The starting design is a 72-residue minibinder that lays one strand alongside a strand of its target, the ribonuclease P protein component from Planctomycetota, and rests its second helix across the target's sheet. All structures and changes in binding described here are computed, not measured.

Target: MSDPAPDNLRFPKEARLRAKSDFDLVFSDKRTAADHRLVVHGRPHAGAARLGLVVSRKVGGAVTRNRWKRLLREAFRLERHGLPALDLVCIPRPKARPDLAELRRSLRELSARIARQWDPTA

Starting binder: ESEKGREAYERMMRLFREAFPEVDFEFESGKPGSSKDLGEFLVEAMEAFVGIHPAPESILEEIRRAYREAFQ

A model of the two together, with the target as the first chain:
Amino acid sequence: MSDPAPDNLRFPKEARLRAKSDFDLVFSDKRTAADHRLVVHGRPHAGAARLGLVVSRKVGGAVTRNRWKRLLREAFRLERHGLPALDLVCIPRPKARPDLAELRRSLRELSARIARQWDPTA
Amino acid sequence: ESEKGREAYERMMRLFREAFPEVDFEFESGKPGSSKDLGEFLVEAMEAFVGIHPAPESILEEIRRAYREAFQ
Repeated sequence: MSDPAPDNLRFPKEARLRAKSDFDLVFSDKRTAADHRLVVHGRPHAGAARLGLVVSRKVGGAVTRNRWKRLLREAFRLERHGLPALDLVCIPRPKARPDLAELRRSLRELSARIARQWDPTA
Repeated sequence: ESEKGREAYERMMRLFREAFPEVDFEFESGKPGSSKDLGEFLVEAMEAFVGIHPAPESILEEIRRAYREAFQ
């Protein structure tokens, strides 16, 4: 079965009753890391790193969201060859201000943290 | 096949935008891989994001079904 869709729809009301824990439940078999700028999710991927951007209006209006996307794409292109082999989903956090050098650092450090959690080289 | 897969991916993206109308989703590779790879990545992004930004479950399930029907 290569269907990633429903992990387990029989999950008890406990998972349903904790709306915030829906977030935790979604990540139960995934690696996540966050700092004050980004939430990053990653899963192993054979080959070069790949990037998905999910930019909510909570981070700002269209101009701000477009700037986030542009800077994250640029940071990813600059760091790509050094990133672990992961599918990375980057979600900007509200109240963070986009800055290229800081986003490059966040992408590098958060992805490395995820890679260690997924396969700690042991 | 690749044409049907591409159509399925495009449908999934339309549904994703309906589920998250004020969210921009973009895939950086510049040149997309197979429609199956993109569809899988889209589902992964959706499942990660739904915990932060809820959306109508019926649309989310349609996206999941579209992936399964096209690529499973």

Binder residues E22, D24, E26 and E28 form backbone hydrogen bonds with target R57, V55, L53 and L51, while the strand's acidic side chains pair with target R65, K69 and R73. From the helix, binder F41, A45, F49 and I52 cover a largely nonpolar patch that includes target G52, V54, V89 and I91.

## Glutamate at 49

What happens when F49E puts a charge on the binder's second helix? Predicted affinity is about the same. The phenylalanine lies against target V54 and I91, whereas the glutamate variant cannot be placed reliably, so contacts cannot explain the tie. The starting design remains the reference, the best design so far.

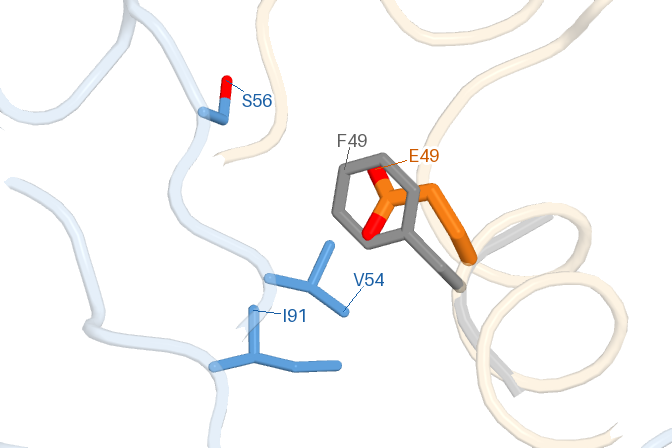
F49E laid onto the earlier pose, with the old side chain gray, the new one orange, and target V54, S56 and I91 blue. Dashes in these pictures mark polar contacts in a single prediction; the description keeps to bonds found in a majority of the models.

## Alanine at 49

And if F49A trims that ring to a methyl group? The predicted gain is large, and this variant becomes the reference. Alanine only grazes target V54, but the binder shifts: its E26 reaches target L53, its E44 meets target V89, and its I52 backbone bonds to target K58. Contacts with target R73 and F23 are lost. Removing bulk probably lets the binder settle better overall.

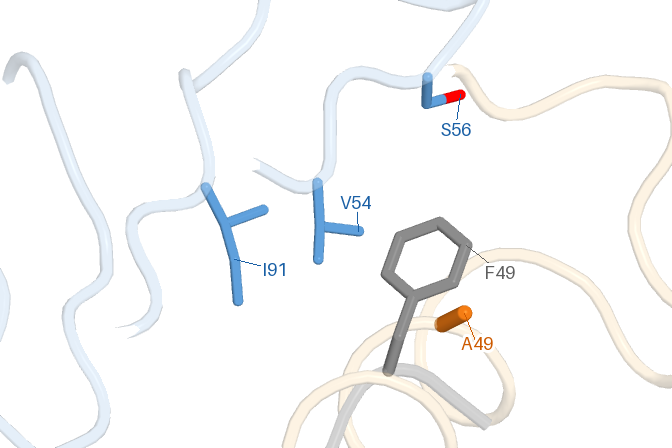
F49A beside target V54, S56 and I91.

## Isoleucine at 25

Does the binder's strand benefit from the branched side chain of F25I? No real change in affinity is expected, and the reference stays. The ring's contact with target V54 gives way to a faint touch on target L53, and binder I52 loses its hydrogen bond to target K58. The ring appears dispensable.

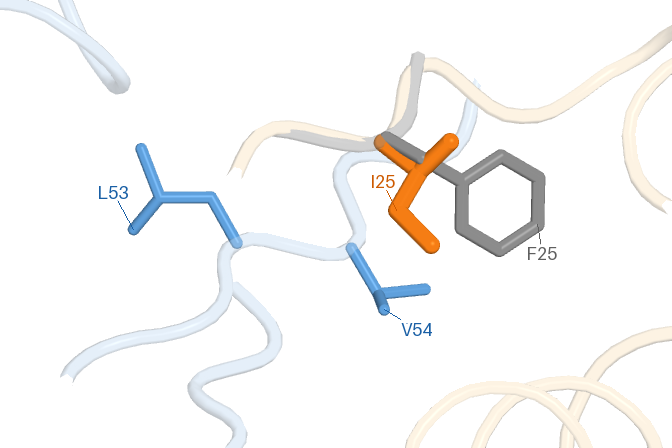
F25I near target L53 and V54.

## Phenylalanine at 38

Would L38F, a larger residue on the second helix, add anything? It ranks level with the reference and is not kept. Leucine just brushes target R50, and phenylalanine finds no lasting partner, although binder E28 regains contact with target R73. This position seems peripheral.

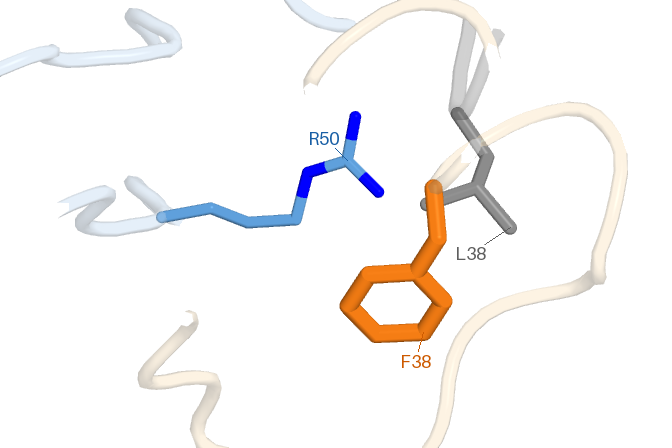
L38F near target R50.

## Leucine at 24

What does D24L do by making an acidic strand position hydrophobic? It is expected to reduce affinity sharply and is dropped. The backbone bond to target V55 survives, but the salt bridges to target R65 and K69 vanish, along with contacts elsewhere to target L53 and H41. Leucine offers these basic residues no countercharge, which likely explains the loss.

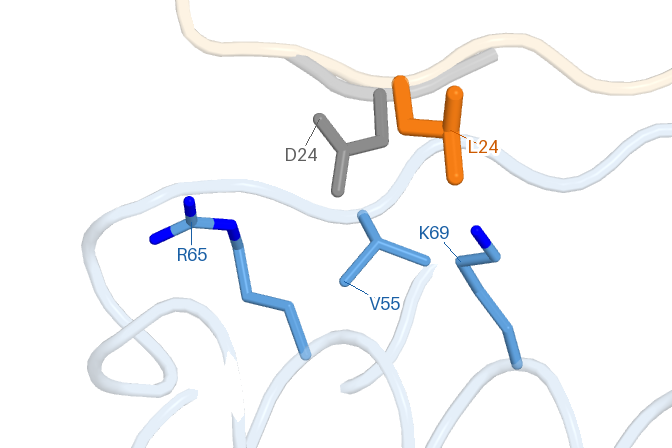
D24L with target V55, R65 and K69.

## Valine at 25

How does the strand respond to F25V? The variant ranks better and becomes the reference. Valine only skims target L53 and V54, where the ring pressed against V54. Binder E28 gains a salt bridge to target R73, while other strand contacts with target L53 and F76 lapse. Both valine and isoleucine favor strands, so valine's smaller size may make the difference.

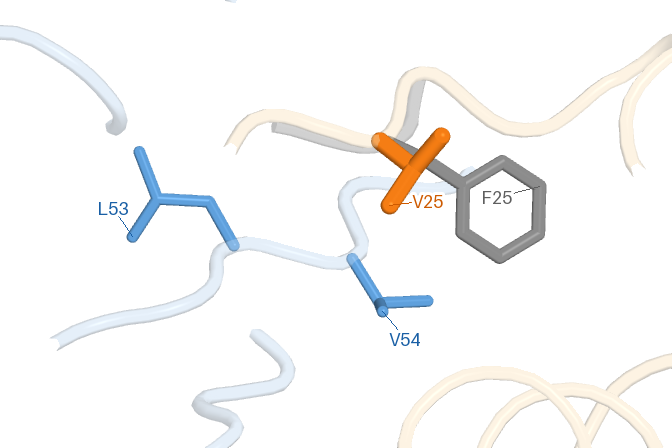
F25V beside target L53 and V54.

## Isoleucine at 41

Can an aliphatic residue stand in for the helix's aromatic one, as in F41I? The result is a large predicted loss, so the reference holds. Phenylalanine spans target R50, L51, G52, D87, L88 and V89, while isoleucine retains only R50 and D87. New contacts from binder P21 and D37 do not compensate. Isoleucine branches close to the backbone, which may sit awkwardly in this helix.

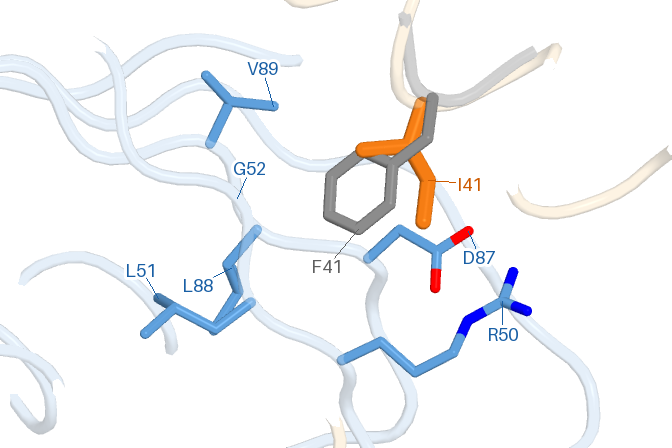
F41I among target R50, L51, G52, D87, L88 and V89.

## Tryptophan at 28

What does the broad ring of E28W bring to the strand? Expected affinity hardly moves, and the swap is left behind. Tryptophan keeps the backbone bond to target L51 and adds contact with target F76 and R77. However, this position's salt bridge to target R73 goes, as does the one from binder E26 to target K69. Added surface and lost charge pairing may cancel.

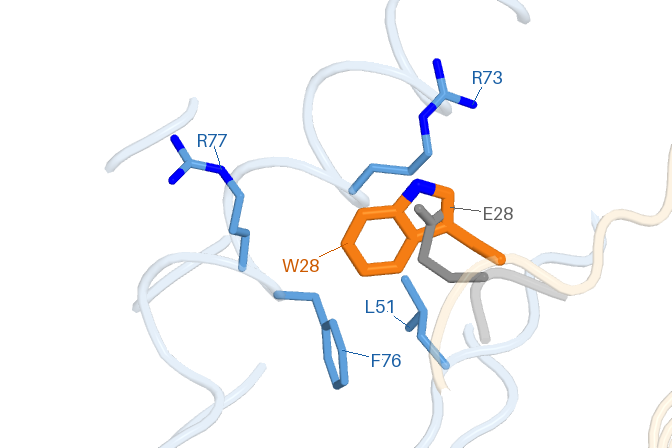
E28W with target L51, R73, F76 and R77.

## Asparagine at 52

How does a polar residue fare at the end of the second helix, with I52N? It ranks far worse and is discarded. Isoleucine rests on target I91, but asparagine merely brushes target K58. The binder shifts, and its helix loses contacts with target L88 and H41, suggesting that the hydrophobic pairing anchors it.

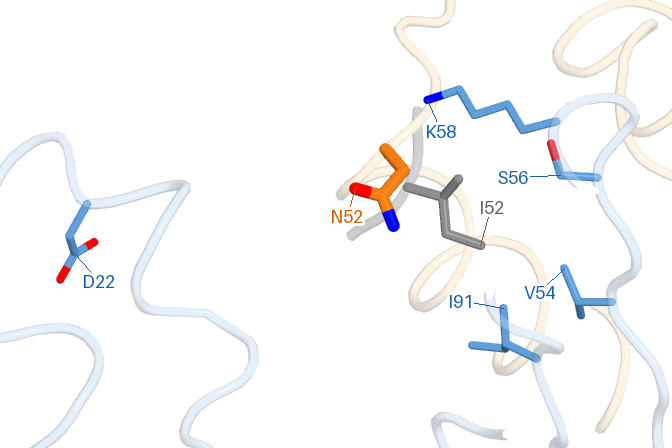
I52N near target D22, V54, S56, K58 and I91.

## Glutamate at 25

Does this basic target welcome another acid on the binder's strand, through V25E? A steep drop in affinity is predicted, so valine stays. The variant has no reliable modelled placement, which leaves the cause uncertain. Valine sits near the nonpolar target residues L53 and V54, where a charge would plausibly be costly to bury.

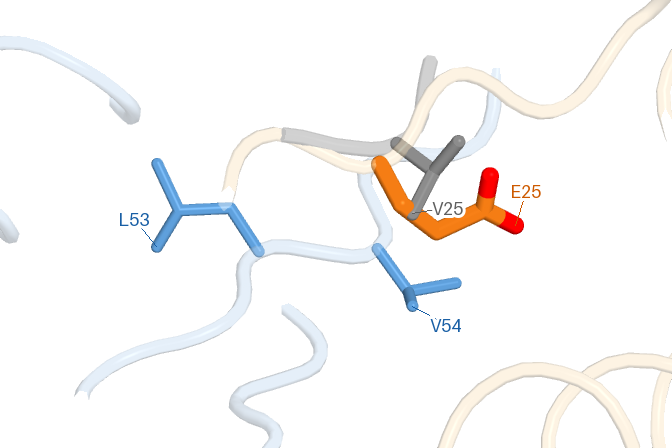
V25E laid onto the earlier pose, beside target L53 and V54.

## Arginine at 40

What follows when E40R reverses a charge on the helix? The ranking is essentially unchanged, as is the reference. Glutamate lightly touches target R43. Arginine leans on that residue and forms a salt bridge with target D87, while binder D37 pairs with target R50. The new positive charge also lies close to target R43 and R50, so repulsion may offset the attraction.

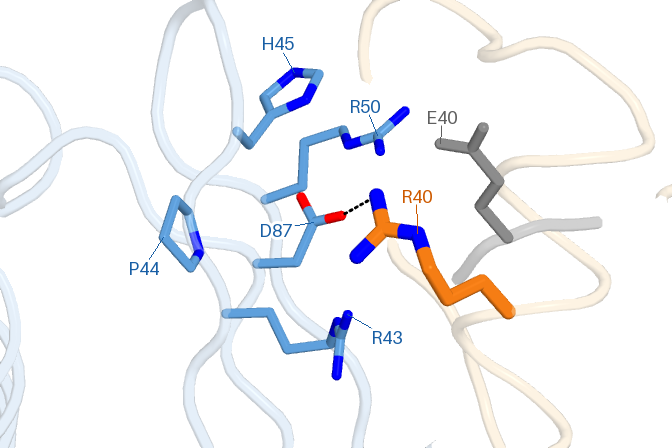
E40R among target R43, P44, H45, R50 and D87.

## Asparagine at 53

Can H53N exchange one polar residue for another in the loop after the helix? This swap is expected to reduce affinity and is not carried forward. Histidine hydrogen-bonds to target S56 and lies against target K58, while asparagine scarcely reaches either. Binder E44 also loses target H41. The smaller side chain probably falls short.

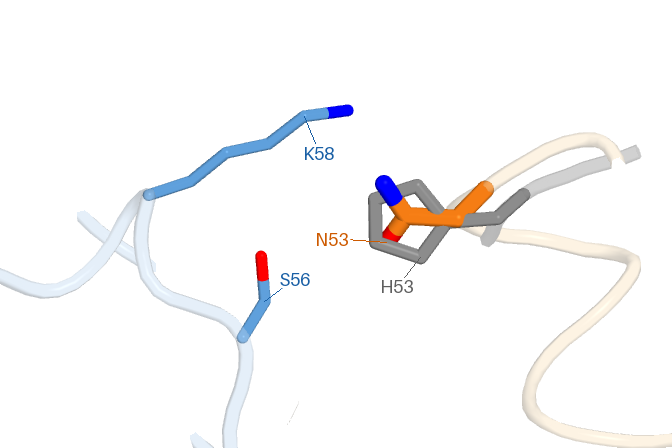
H53N with target S56 and K58.

## Methionine at 44

What if E44M removes a charge from the helix face? A predicted gain makes this the new reference. Glutamate contacts target H41 and V89, and methionine extends that footprint to target G42 and R43. A flexible, nonpolar chain seems to suit this part of the sheet. Binder D37 and E47 also engage target R50 and K30, respectively, though binder F41 loses target L88.

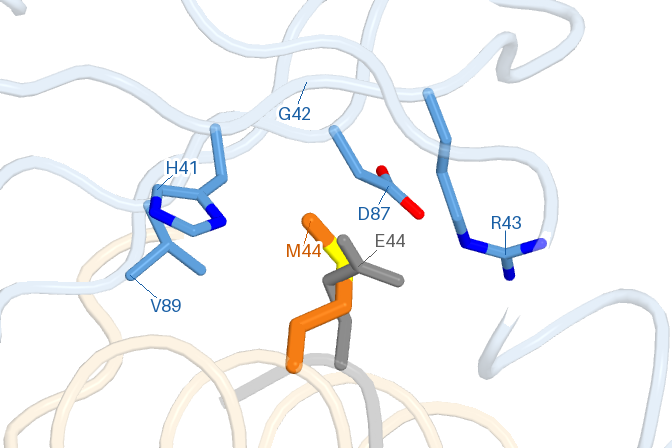
E44M among target H41, G42, R43, D87 and V89.

## Leucine at 41

How does the helix take F41L? It is expected to enhance affinity, and the reference now carries it. Leucine keeps target R50 and D87 but gives up L51, G52 and V89, while binder E28 gains contact with target F76 and a salt bridge to target R77.

Isoleucine keeps the same direct partners, so those contacts cannot explain the opposite outcomes. Leucine's greater preference for helices may matter, though binder M44 is present in this comparison and absent from the earlier one.

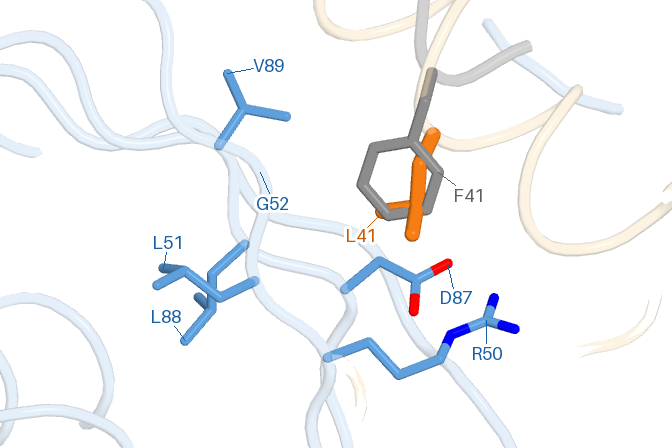
F41L among target R50, L51, G52, D87, L88 and V89.

## Leucine at 33

Does G33L, in a binder loop with no stable target contact, make a difference? It ranks better and takes over as the reference. Leucine only grazes target R50. The backbone of binder E40 gains a hydrogen bond to target R43, and binder D37 fits less closely against target R50. These small changes do not clearly account for the gain.

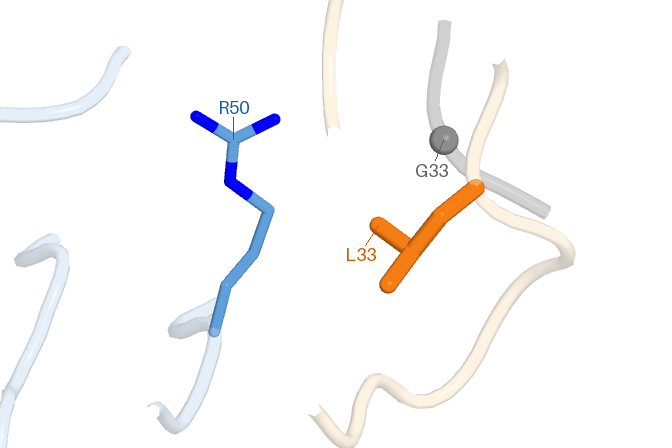
G33L near target R50.

## Tryptophan at 57

What about E57W, on the binder's third helix? Predicted affinity holds steady, and the swap is not adopted. Glutamate has no consistent partner, and tryptophan just reaches target K20. Contacts appear elsewhere with target V26, F27 and R50, while the hydrogen bond to target R43 disappears. The ring probably lies too far out to contribute.

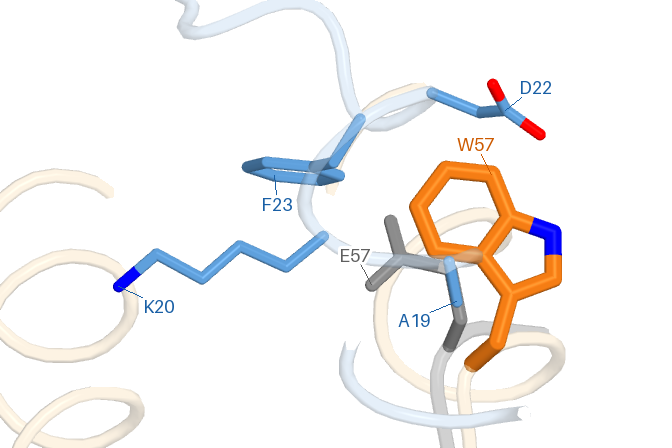
E57W with the old binder laid onto the new pose, near target A19, K20, D22 and F23.

## Glutamate at 24

Does a longer acid on the strand, D24E, change anything? The variant ranks alongside the reference, which stays. Glutamate preserves the backbone bond to target V55 and the salt bridges to target R65 and K69, while contact with target V54 passes from binder V23 to V25. Set beside D24L, this suggests that charge matters more than length.

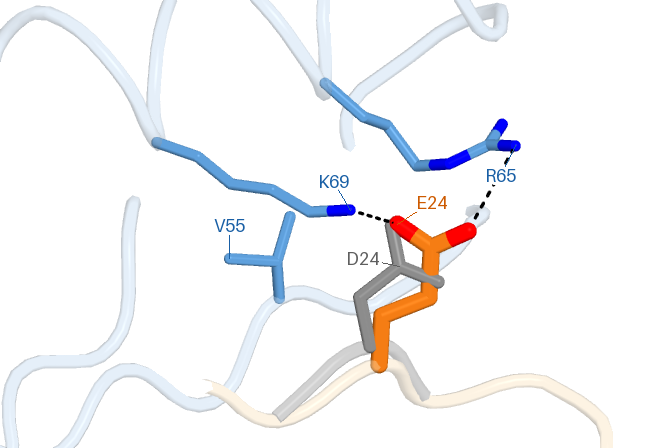
D24E with target V55, R65 and K69.

## What the target wants

The best design is the G33L variant, which also carries F49A, F25V, E44M and F41L. It ranks far better than the start, and its interface is predicted with confidence.

Final binder: ESEKGREAYERMMRLFREAFPEVDVEFESGKPLSSKDLGELLVMAMEAAVGIHPAPESILEEIRRAYREAFQ

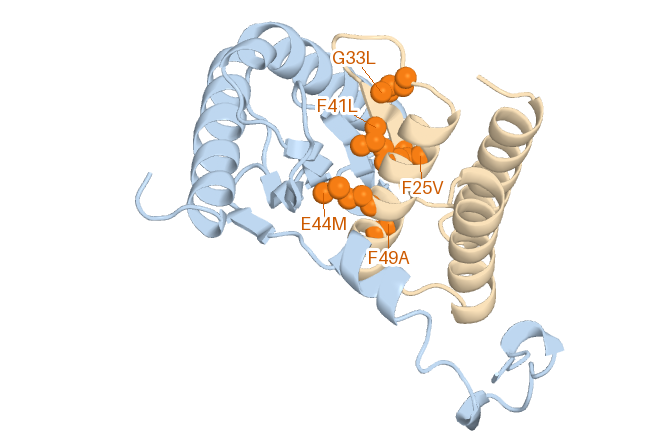
The final complex, with the target pale blue, the binder pale orange, and side chains that differ from the start as orange spheres.

The predictions favor a binder strand that pairs with the target's backbone through positions 22, 24, 26 and 28, with acids at 24 and 26 facing target R65, K69 and R73. Binder position 25 does best with a small, nonpolar valine.

On the binder's helix, they favor leucine at 41, methionine at 44 over target H41 and V89, a small alanine at 49, and hydrophobic isoleucine at 52 against target I91. In its loops, histidine at 53 reaches target S56 and K58, and leucine at 33 is preferred to glycine for unclear reasons.

The predictions argue against replacing the binder's acid at 24 with a hydrophobic residue, or placing glutamate at 25, isoleucine at 41, or asparagine at 52 or 53. Large aromatic rings at 28, 38 and 57 bring no expected benefit: a side chain's fit and charge appear to count for more than the surface it covers.